# Replacements in a nanobody against an archaeal ZPR1-type domain

This site posed a problem of mixed chemistry: hydrophobic and polar side chains lay side by side on the target's strands, bordered by loops rich in proline, serine and glycine. A binder had to cover the greasy parts while finding partners for the polar groups it buried. The target was an archaeal zinc finger ZPR1-type domain-containing protein, and the binder a nanobody. All structures and binding effects described here were predicted, not measured.

Target sequence: MDEQDINIPCPICQQEGKLRMVAHVDEIPYFGEHTQVTVMCHACGWRQTDFIPAEGRKAGAWSLRIDDVKKLRSRVVRSSSCTVRIPELELEVMPGTNSTGYVSNIEGVLNRFIDIINMVRRDVVRDLSSPDAEQEELMQSLQTLDGLLHSIENAGNSTEFTVDFLDPNGHSMILDEDADERELTAEELEELPIGPDPAVFSSDDVAN

Starting nanobody: EVQLVESGGGLVQAGGSLRLSCVASGIGANTYYSAWYRQPPGNERDWVATILSGVIGYADSVKGRFTVSRDNAKNTLYLQMNSLEPEDTATYYCWDIVNDIWGQGTLVTVSS

Folding the sequences together gives this model.
């Protein structure tokens, strides 16, 4: 299937006539046949890629403990509806504007967390330059962020933790013989987002 | 092969509610990348709402009154319509954007 213009407003910037979709059916090695979909907004730059398996799947979760550097190479498919968690670090990336689907490996998943943490870290450093800043709290936040970076950067070597994929659409997978697959509970399904949400850390702290 | 079937339309008084369903069937059918449109009598089709997997958008005229949801097990897209007004009278269609397939529509009539 080829590229087509979609005559709907962009869900992010609301501009009309700026959305384009590319869709095609392809084989993803080891994961099977998928419809690969990319939606792009040429006004605001919003982009979403998704991988829809040929057969329907139940809402599901995948879990892998990263206890060896070899696990960094384990392949994954993350759909756009998947919440990714590192529970030991109290980190998660929910579906939203910065949370596209991808085919990658565990290292790629971790690098995306690093990118988000660095983005937040940059904002904290910026806020510290204000004379009215809450210096003690901001410095503590910076120490927390640096600790998270250390843990992720040393995954499977001197640190270990769990990566969870929680997907209400069931389109995501972790390919590793040690990965656990299960169905999501009714409680999880009620609490997991399937719509737009900003990508945030669950440890946050911005009161208000 | 791929089919979308809307249902749930009918006659309702202003201020009332209806829930429309769009059931997708056939090989390759999906409601993950879908939209609701409506066509008032004698007029063009107007966009109502879109779902792009985890991203949902609404037309200004229905925001706050209409809600899109999806039942993954049934491959069904829903449009919950509350606080209906006579201007909402239309044939409502669902659209599978990836396959470019439209349903046959379901008529909603809102009386004053």
């Amino acid at each position: 299937m080829d590229e087509q213009d979609i005559n709907i407003p962009c869900p992010i910037c609301q501009q009309e006539g700026k959305l384009r979709m590319v869709a095609h059916v392809d084989e993803i090695p080891y994961f099977g046949e998928h419809t690969q979909v990319t939606v792009m907004c040429h006004a605001c730059g919003w982009r979403q890629t998704d991988f829809i398996p040929a057969e329907g799947r139940k809402a599901g979760a995948w879990s892998l403990r990263i206890d060896d550097v070899k696990k960094l190479r384990s392949r994954v498919v993350r759909s756009s509806s998947c919440t990714v968690r590192i529970p030991e670090l109290e980190l998660e990336v929910m579906p939203g504007t910065n949370s596209t689907g991808y085919v990658s490996n565990i290292e790629g998943v971790l690098n995306r967390f690093i990118d988000i943490i660095n983005m937040v870290r940059r904002d904290v450093v910026r806020d510290l330059s204000s004379p009215d800043a809450e210096q003690e709290e901001l410095m503590q936040s910076l120490q927390t962020l640096d600790g998270l970076l250390h843990s992720i950067e040393n995954a499977g070597n001197s640190t270990e933790f769990t990566v969870d994929f929680l997907d209400p659409n069931g389109h995501s997978m972790i390919l590793d013989e040690d990965a656990d697959e299960r169905e999501l509970t009714a409680e999880e399904l009620e609490e997991l987002p399937i719509g737009p949400d900003p990508a945030v850390f669950s440890s946050d702290d911005v009161a208000n | 092969e791929v089919q979308l079937v809307e249902s749930g339309g009918g006659l309702v008084q202003a201020g009332g509610s209806l829930r429309l369903s769009c059931v997708a069937s056939g090989i390759g059918a999906n409601t993950y990348y879908s939209a609701w449109y409506r066509q008032p009598p004698g007029n063009e089709r107007d966009w109502v709402a879109t779902i792009l997997s985890g991203v949902i958008g609404y037309a200004d005229s229905v925001k706050g009154r209409f809600t899109v949801s999806r039942d993954n097990a049934k491959n069904t897209l829903y449009l919950q319509m509350n606080s209906l007004e006579p201007e909402d009278t239309a044939t409502y269609y669902c659209w599978d954007i990836v396959n470019d397939i439209w349903g046959q529509g379901t008529l909603v009539t809102v009386s004053s």

Numbering runs sequentially along each chain, without an antibody scheme. The starting nanobody was the first working design, and each candidate was compared with the working design of the moment.

## Y33→F

Y33→F, in CDR1, gave a predicted loss. The tyrosine had rested against target M21, V37, V39, D50 and I52, and hydrogen-bonded to target Q48 and D50. Phenylalanine kept the packing but lost those bonds, and binder Y37 and L52 also lost hydrogen bonds. The hydroxyl probably mattered because it satisfied polar groups beside a hydrophobic patch. Tyrosine stayed.

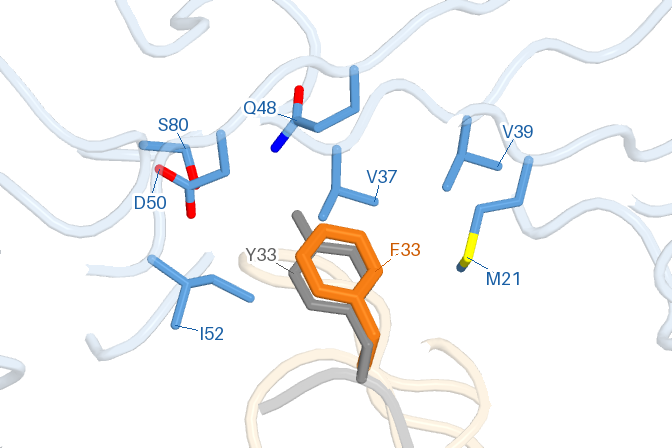
Y33→F near target V37, V39, Q48 and D50, with the old side chain gray, the new one orange and target residues blue. The close-ups each come from a single predicted structure, whose polar contacts are dashed; the discussion ignores those that don't recur across predictions.

## Y33→H + S53→L + I97→W

The combination Y33→H + S53→L + I97→W underperformed badly in silico and was dropped. Besides the tyrosine's contacts, it put at risk the hydrogen bonds from CDR2 S53 to target D50 and S80, and the fit of CDR3 I97 against target I6 and M21. The candidate could not be placed reliably, so its contacts were unknown and no single replacement could be blamed.

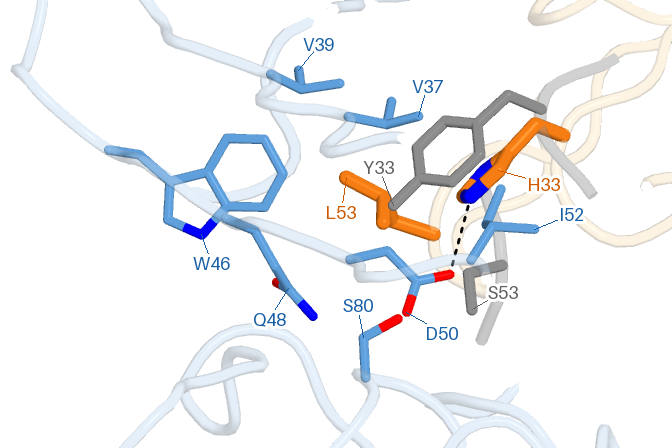
Y33→H and S53→L near target V37, Q48, D50 and S80.

## G57→D

A predicted gain came from G57→D in CDR2. Glycine had made no lasting contact, whereas aspartate lay against target P11 and hydrogen-bonded to target Q14. A short carboxylate suits a glutamine amide, and it plausibly added an anchor on this loop. The candidate became the working design.

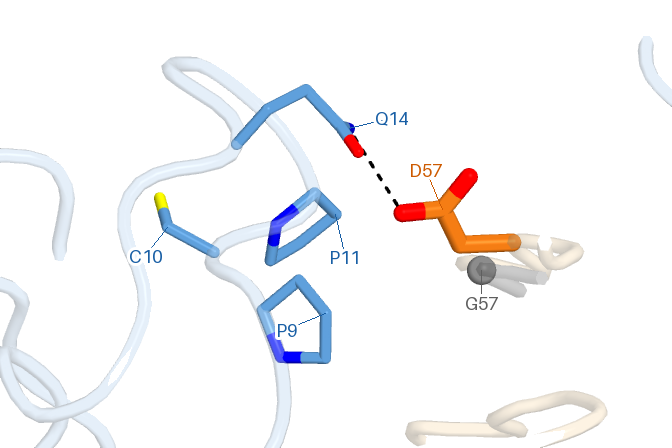
G57→D beside target P9, C10, P11 and Q14.

## Y32→F + S53→G + D100→Q

Together, Y32→F + S53→G + D100→Q outperformed the working design in silico, and all were carried forward. In CDR1, F32 still covered target I52, N169 and H171, but without the tyrosine's hydrogen bond to H171. G53 gave up the serine's bonds to target D50, S80 and S81, while the backbone of neighboring binder G54 gained one to S80. In CDR3, Q100 packed against and hydrogen-bonded to target Q4, which aspartate had only grazed, although binder I97 lost its backbone bond to Q4. Either new bond might have helped, but this candidate could not apportion the credit.

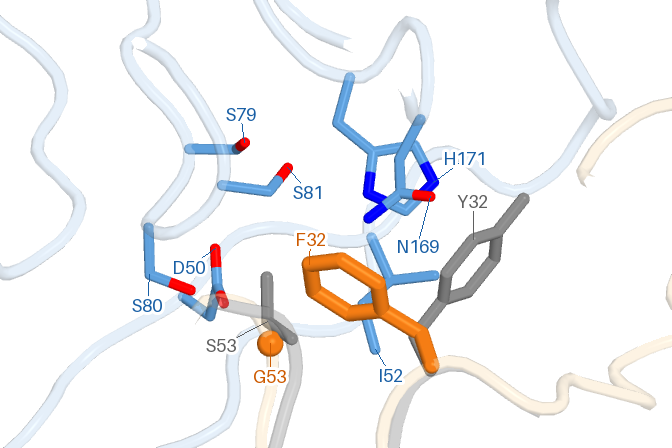
Y32→F and S53→G near target D50, I52, S80, N169 and H171.

## F32→Y

Reverting with F32→Y left predicted binding about level. Tyrosine covered the same target residues and restored the bond to target H171, while binder I56 picked up target G195. This hydroxyl appeared dispensable, suggesting that the preceding gain arose from S53→G, D100→Q or both. The working design kept F32.

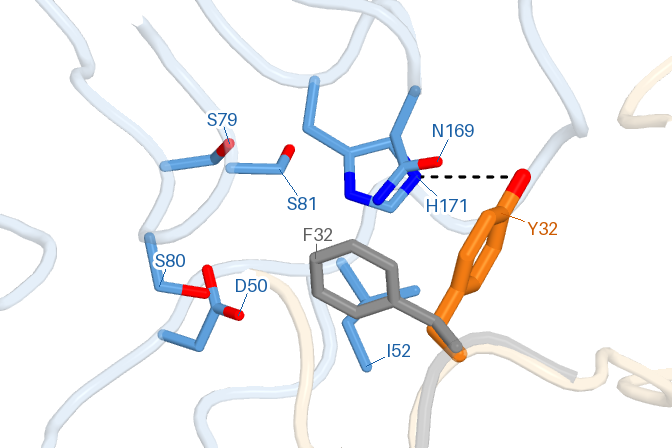
F32→Y beside target I52, N169 and H171.

## Y33→G

Y33→G caused a large predicted loss and was rejected. It removed both the ring that covered target V37 and V39 and the hydroxyl that bonded to target Q48 and D50, and no dependable binding arrangement emerged. Since phenylalanine had cost less, the ring probably contributed in its own right.

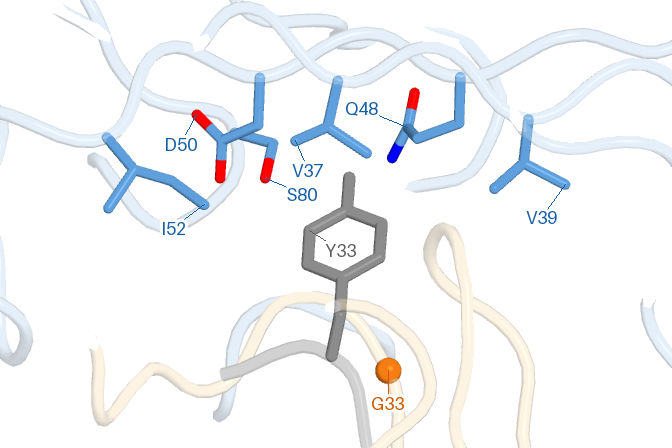
Y33→G near target V37, V39, Q48 and D50.

## Y58→G

With Y58→G in CDR2, the prediction was essentially unchanged. This tyrosine had only brushed target D197, and glycine made no persistent contact. A large side chain at the margin apparently added little to binding. The replacement was not adopted.

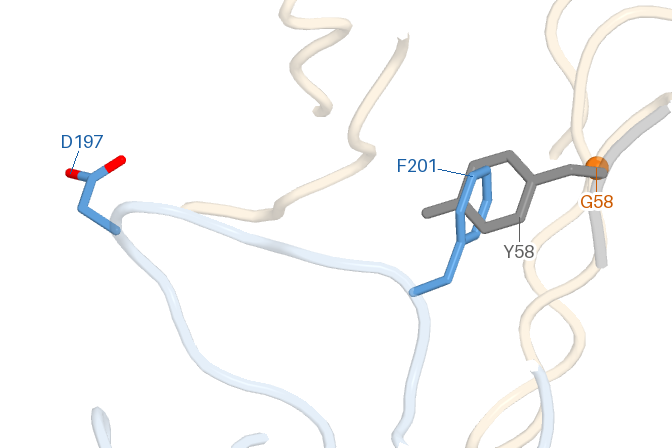
Y58→G near target D197 and F201.

## F32→Q + L52→T + G53→H

F32→Q + L52→T + G53→H fell far below the working design in silico and was discarded. Binder F32 had covered target I52, N169 and H171, and CDR2 L52 had met target I8 and W46. Both became more polar, while histidine added bulk where glycine had skimmed target D50 and S80. Lost hydrophobic contact or crowding could have been responsible, but the complex was too uncertain to tell.

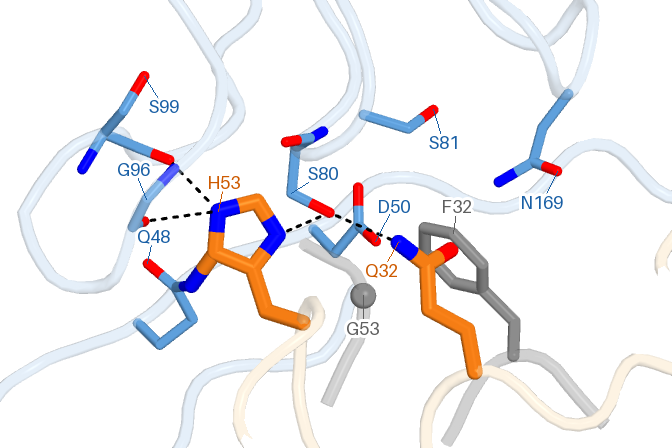
G53→H and F32→Q near target D50, S80, S81 and N169.

## Y33→R + L52→R + I97→K

For Y33→R + L52→R + I97→K, the result was a steep predicted loss. The original side chains had covered hydrophobic target residues: V37 and V39, I8 and W46, and I6 and M21, respectively. Burying charges there would probably be costly, even with target D50 nearby. No trustworthy placement was found, the individual effects stayed unresolved, and none was kept.

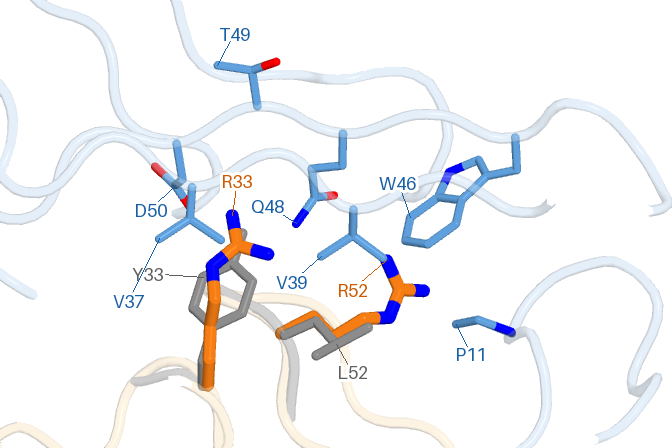
Y33→R and L52→R near target V37, V39, W46 and D50, with the variant laid onto the earlier design's pose.

## I56→K

I56→K, in CDR2, produced a predicted gain and joined the working design. Isoleucine had contacted target I194 alone, while lysine extended along I194, G195 and P196. Binder I97 meanwhile lost contact with target M21. No salt bridge appeared, so the benefit may have come from lysine's flexible hydrocarbon stem following the loop.

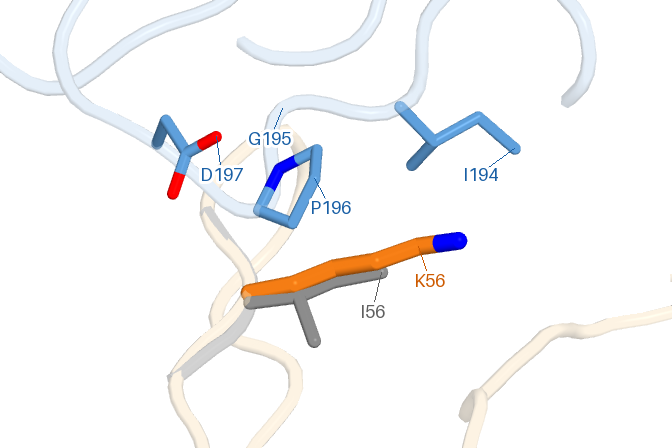
I56→K alongside target I194, G195, P196 and D197.

## G54→S

G54→S, also in CDR2, underperformed in silico. The glycine backbone had hydrogen-bonded to target S80 and to the backbone of target G195. Serine bonded to the S80 backbone and touched target S81 and I194, but the G195 bond vanished, as did binder K56's contact with I194. Even a small side chain seemed to disturb the close approach of the backbones, and glycine was retained.

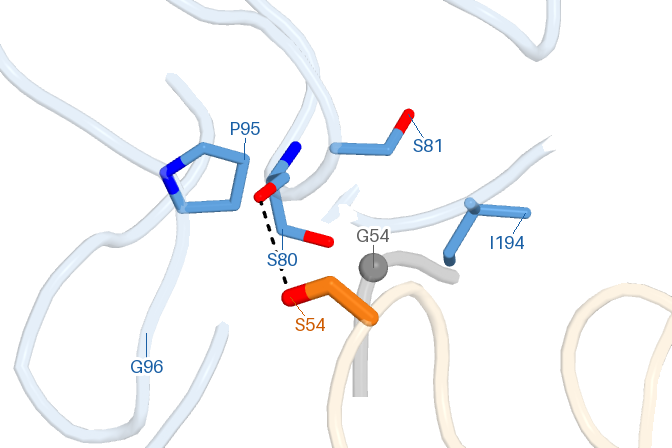
G54→S among target S80, S81 and I194.

## D57→T

A large predicted loss followed D57→T. Threonine still touched target P11 but lacked the hydrogen bond to target Q14, and binder K56 lost target I194. New contacts from binder N30 and Y33 to target I52 did not compensate. Together with the earlier glycine comparison, this suggested that aspartate's value lay in its bond to Q14. D57 remained.

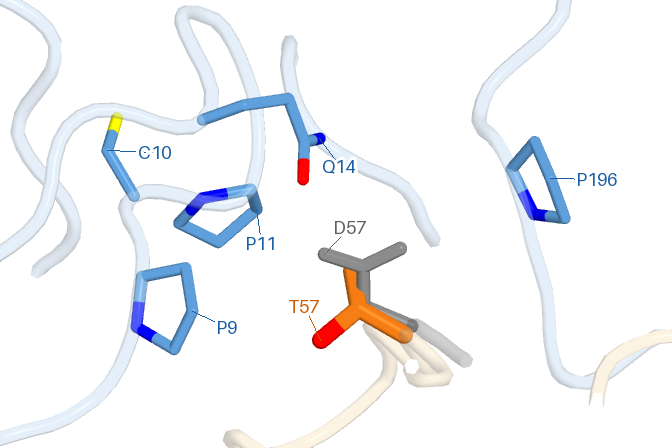
D57→T beside target P11 and Q14.

## A35→D + V55→M + D57→H

A35→D + V55→M + D57→H underperformed by a wide margin in silico and was set aside. In CDR1, alanine had grazed target I8, and aspartate found no stable partner. In CDR2, methionine kept target P11 but exchanged valine's contacts with target G96 and T97 for I8 and P196. Histidine left target P11 and Q14 for N7, I8 and P9. The whole nanobody shifted, loosening some contacts of binder F32 and Y33 while making others. Losing the Q14 bond may have contributed, but the effects could not be separated.

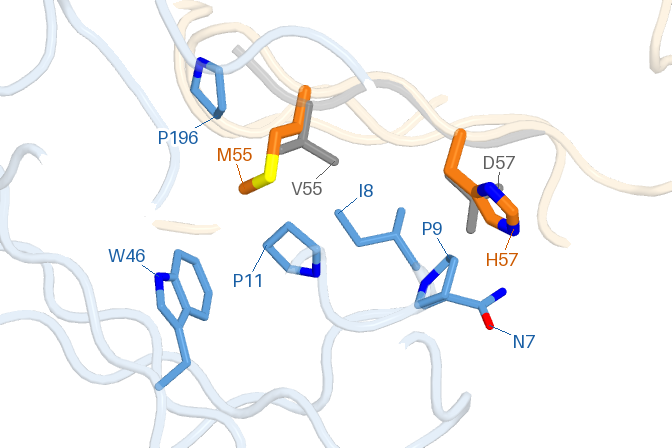
V55→M and D57→H near target N7, I8, P9, P11 and P196, with the old binder laid onto the new pose.

## L52→H

On its own, L52→H brought a severe predicted loss. Histidine preserved the contact with target W46 and the backbone bond to target Q48, but no longer met target I8. A flat, polar ring was probably a poor substitute for leucine on this hydrophobic surface, though the modest contact change did not fully explain the size of the loss. Leucine stayed.

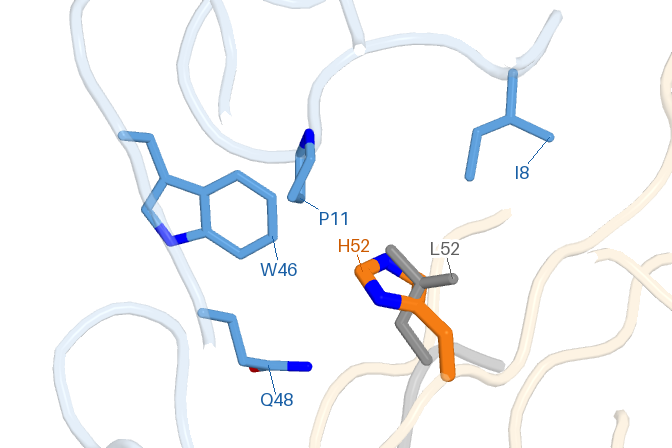
L52→H near target I8, P11, W46 and Q48.

## G54→V

G54→V strongly underperformed in silico and was not kept. Valine touched target S80, S81, I194 and G195 but lost glycine's backbone hydrogen bonds. Binder K56 again lost target I194, and binder F32 lost target S81, despite added contacts elsewhere. The larger penalty than with serine fitted a tight space where branched bulk held the backbones apart.

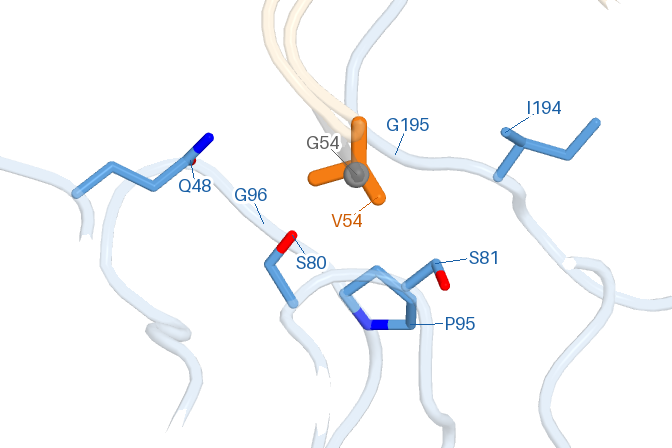
G54→V among target S80, S81, I194 and G195.

## The resulting design and what the target favored

The best design carried Y32→F + S53→G + I56→K + G57→D + D100→Q. It far outperformed the starting nanobody in silico, with a confidently modelled interface.

Final nanobody: EVQLVESGGGLVQAGGSLRLSCVASGIGANTFYSAWYRQPPGNERDWVATILGGVKDYADSVKGRFTVSRDNAKNTLYLQMNSLEPEDTATYYCWDIVNQIWGQGTLVTVSS

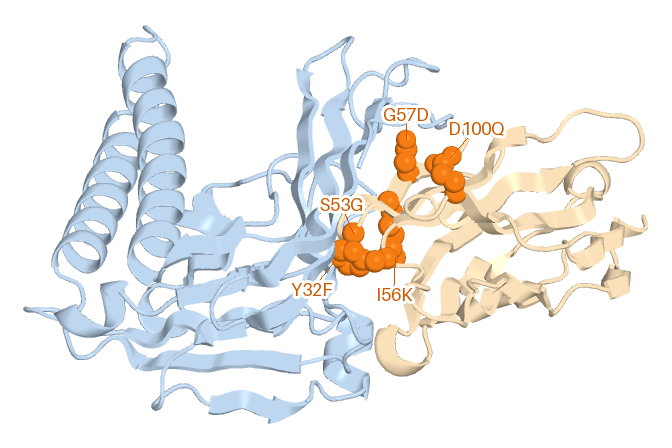
The whole final complex, with the target pale blue, the binder pale orange and side chains that differ from the start as orange spheres.

The predictions favored an interface carried by binder Y33 and CDR2. Position 33 wanted tyrosine, with a ring for target V37 and V39 and a hydroxyl for target Q48 and D50. In CDR2, they favored leucine at 52 against target I8 and W46, glycine at 54 for backbone bonding to target S80 and G195, lysine at 56 along target I194 to P196, and aspartate at 57 facing target Q14.

Binder position 32 accepted either phenylalanine or tyrosine, and 58 tolerated losing its side chain. G53 and Q100 were supported only jointly. Binder Y37, W47, T50 and W95 covered the target's I6 to P9 stretch but were never varied.

The predictions argued against removing the hydroxyl or ring at binder position 33, adding a side chain at 54, placing a polar ring at 52, or giving up the carboxylate at 57. Charging several hydrophobic contact positions at once also fared poorly.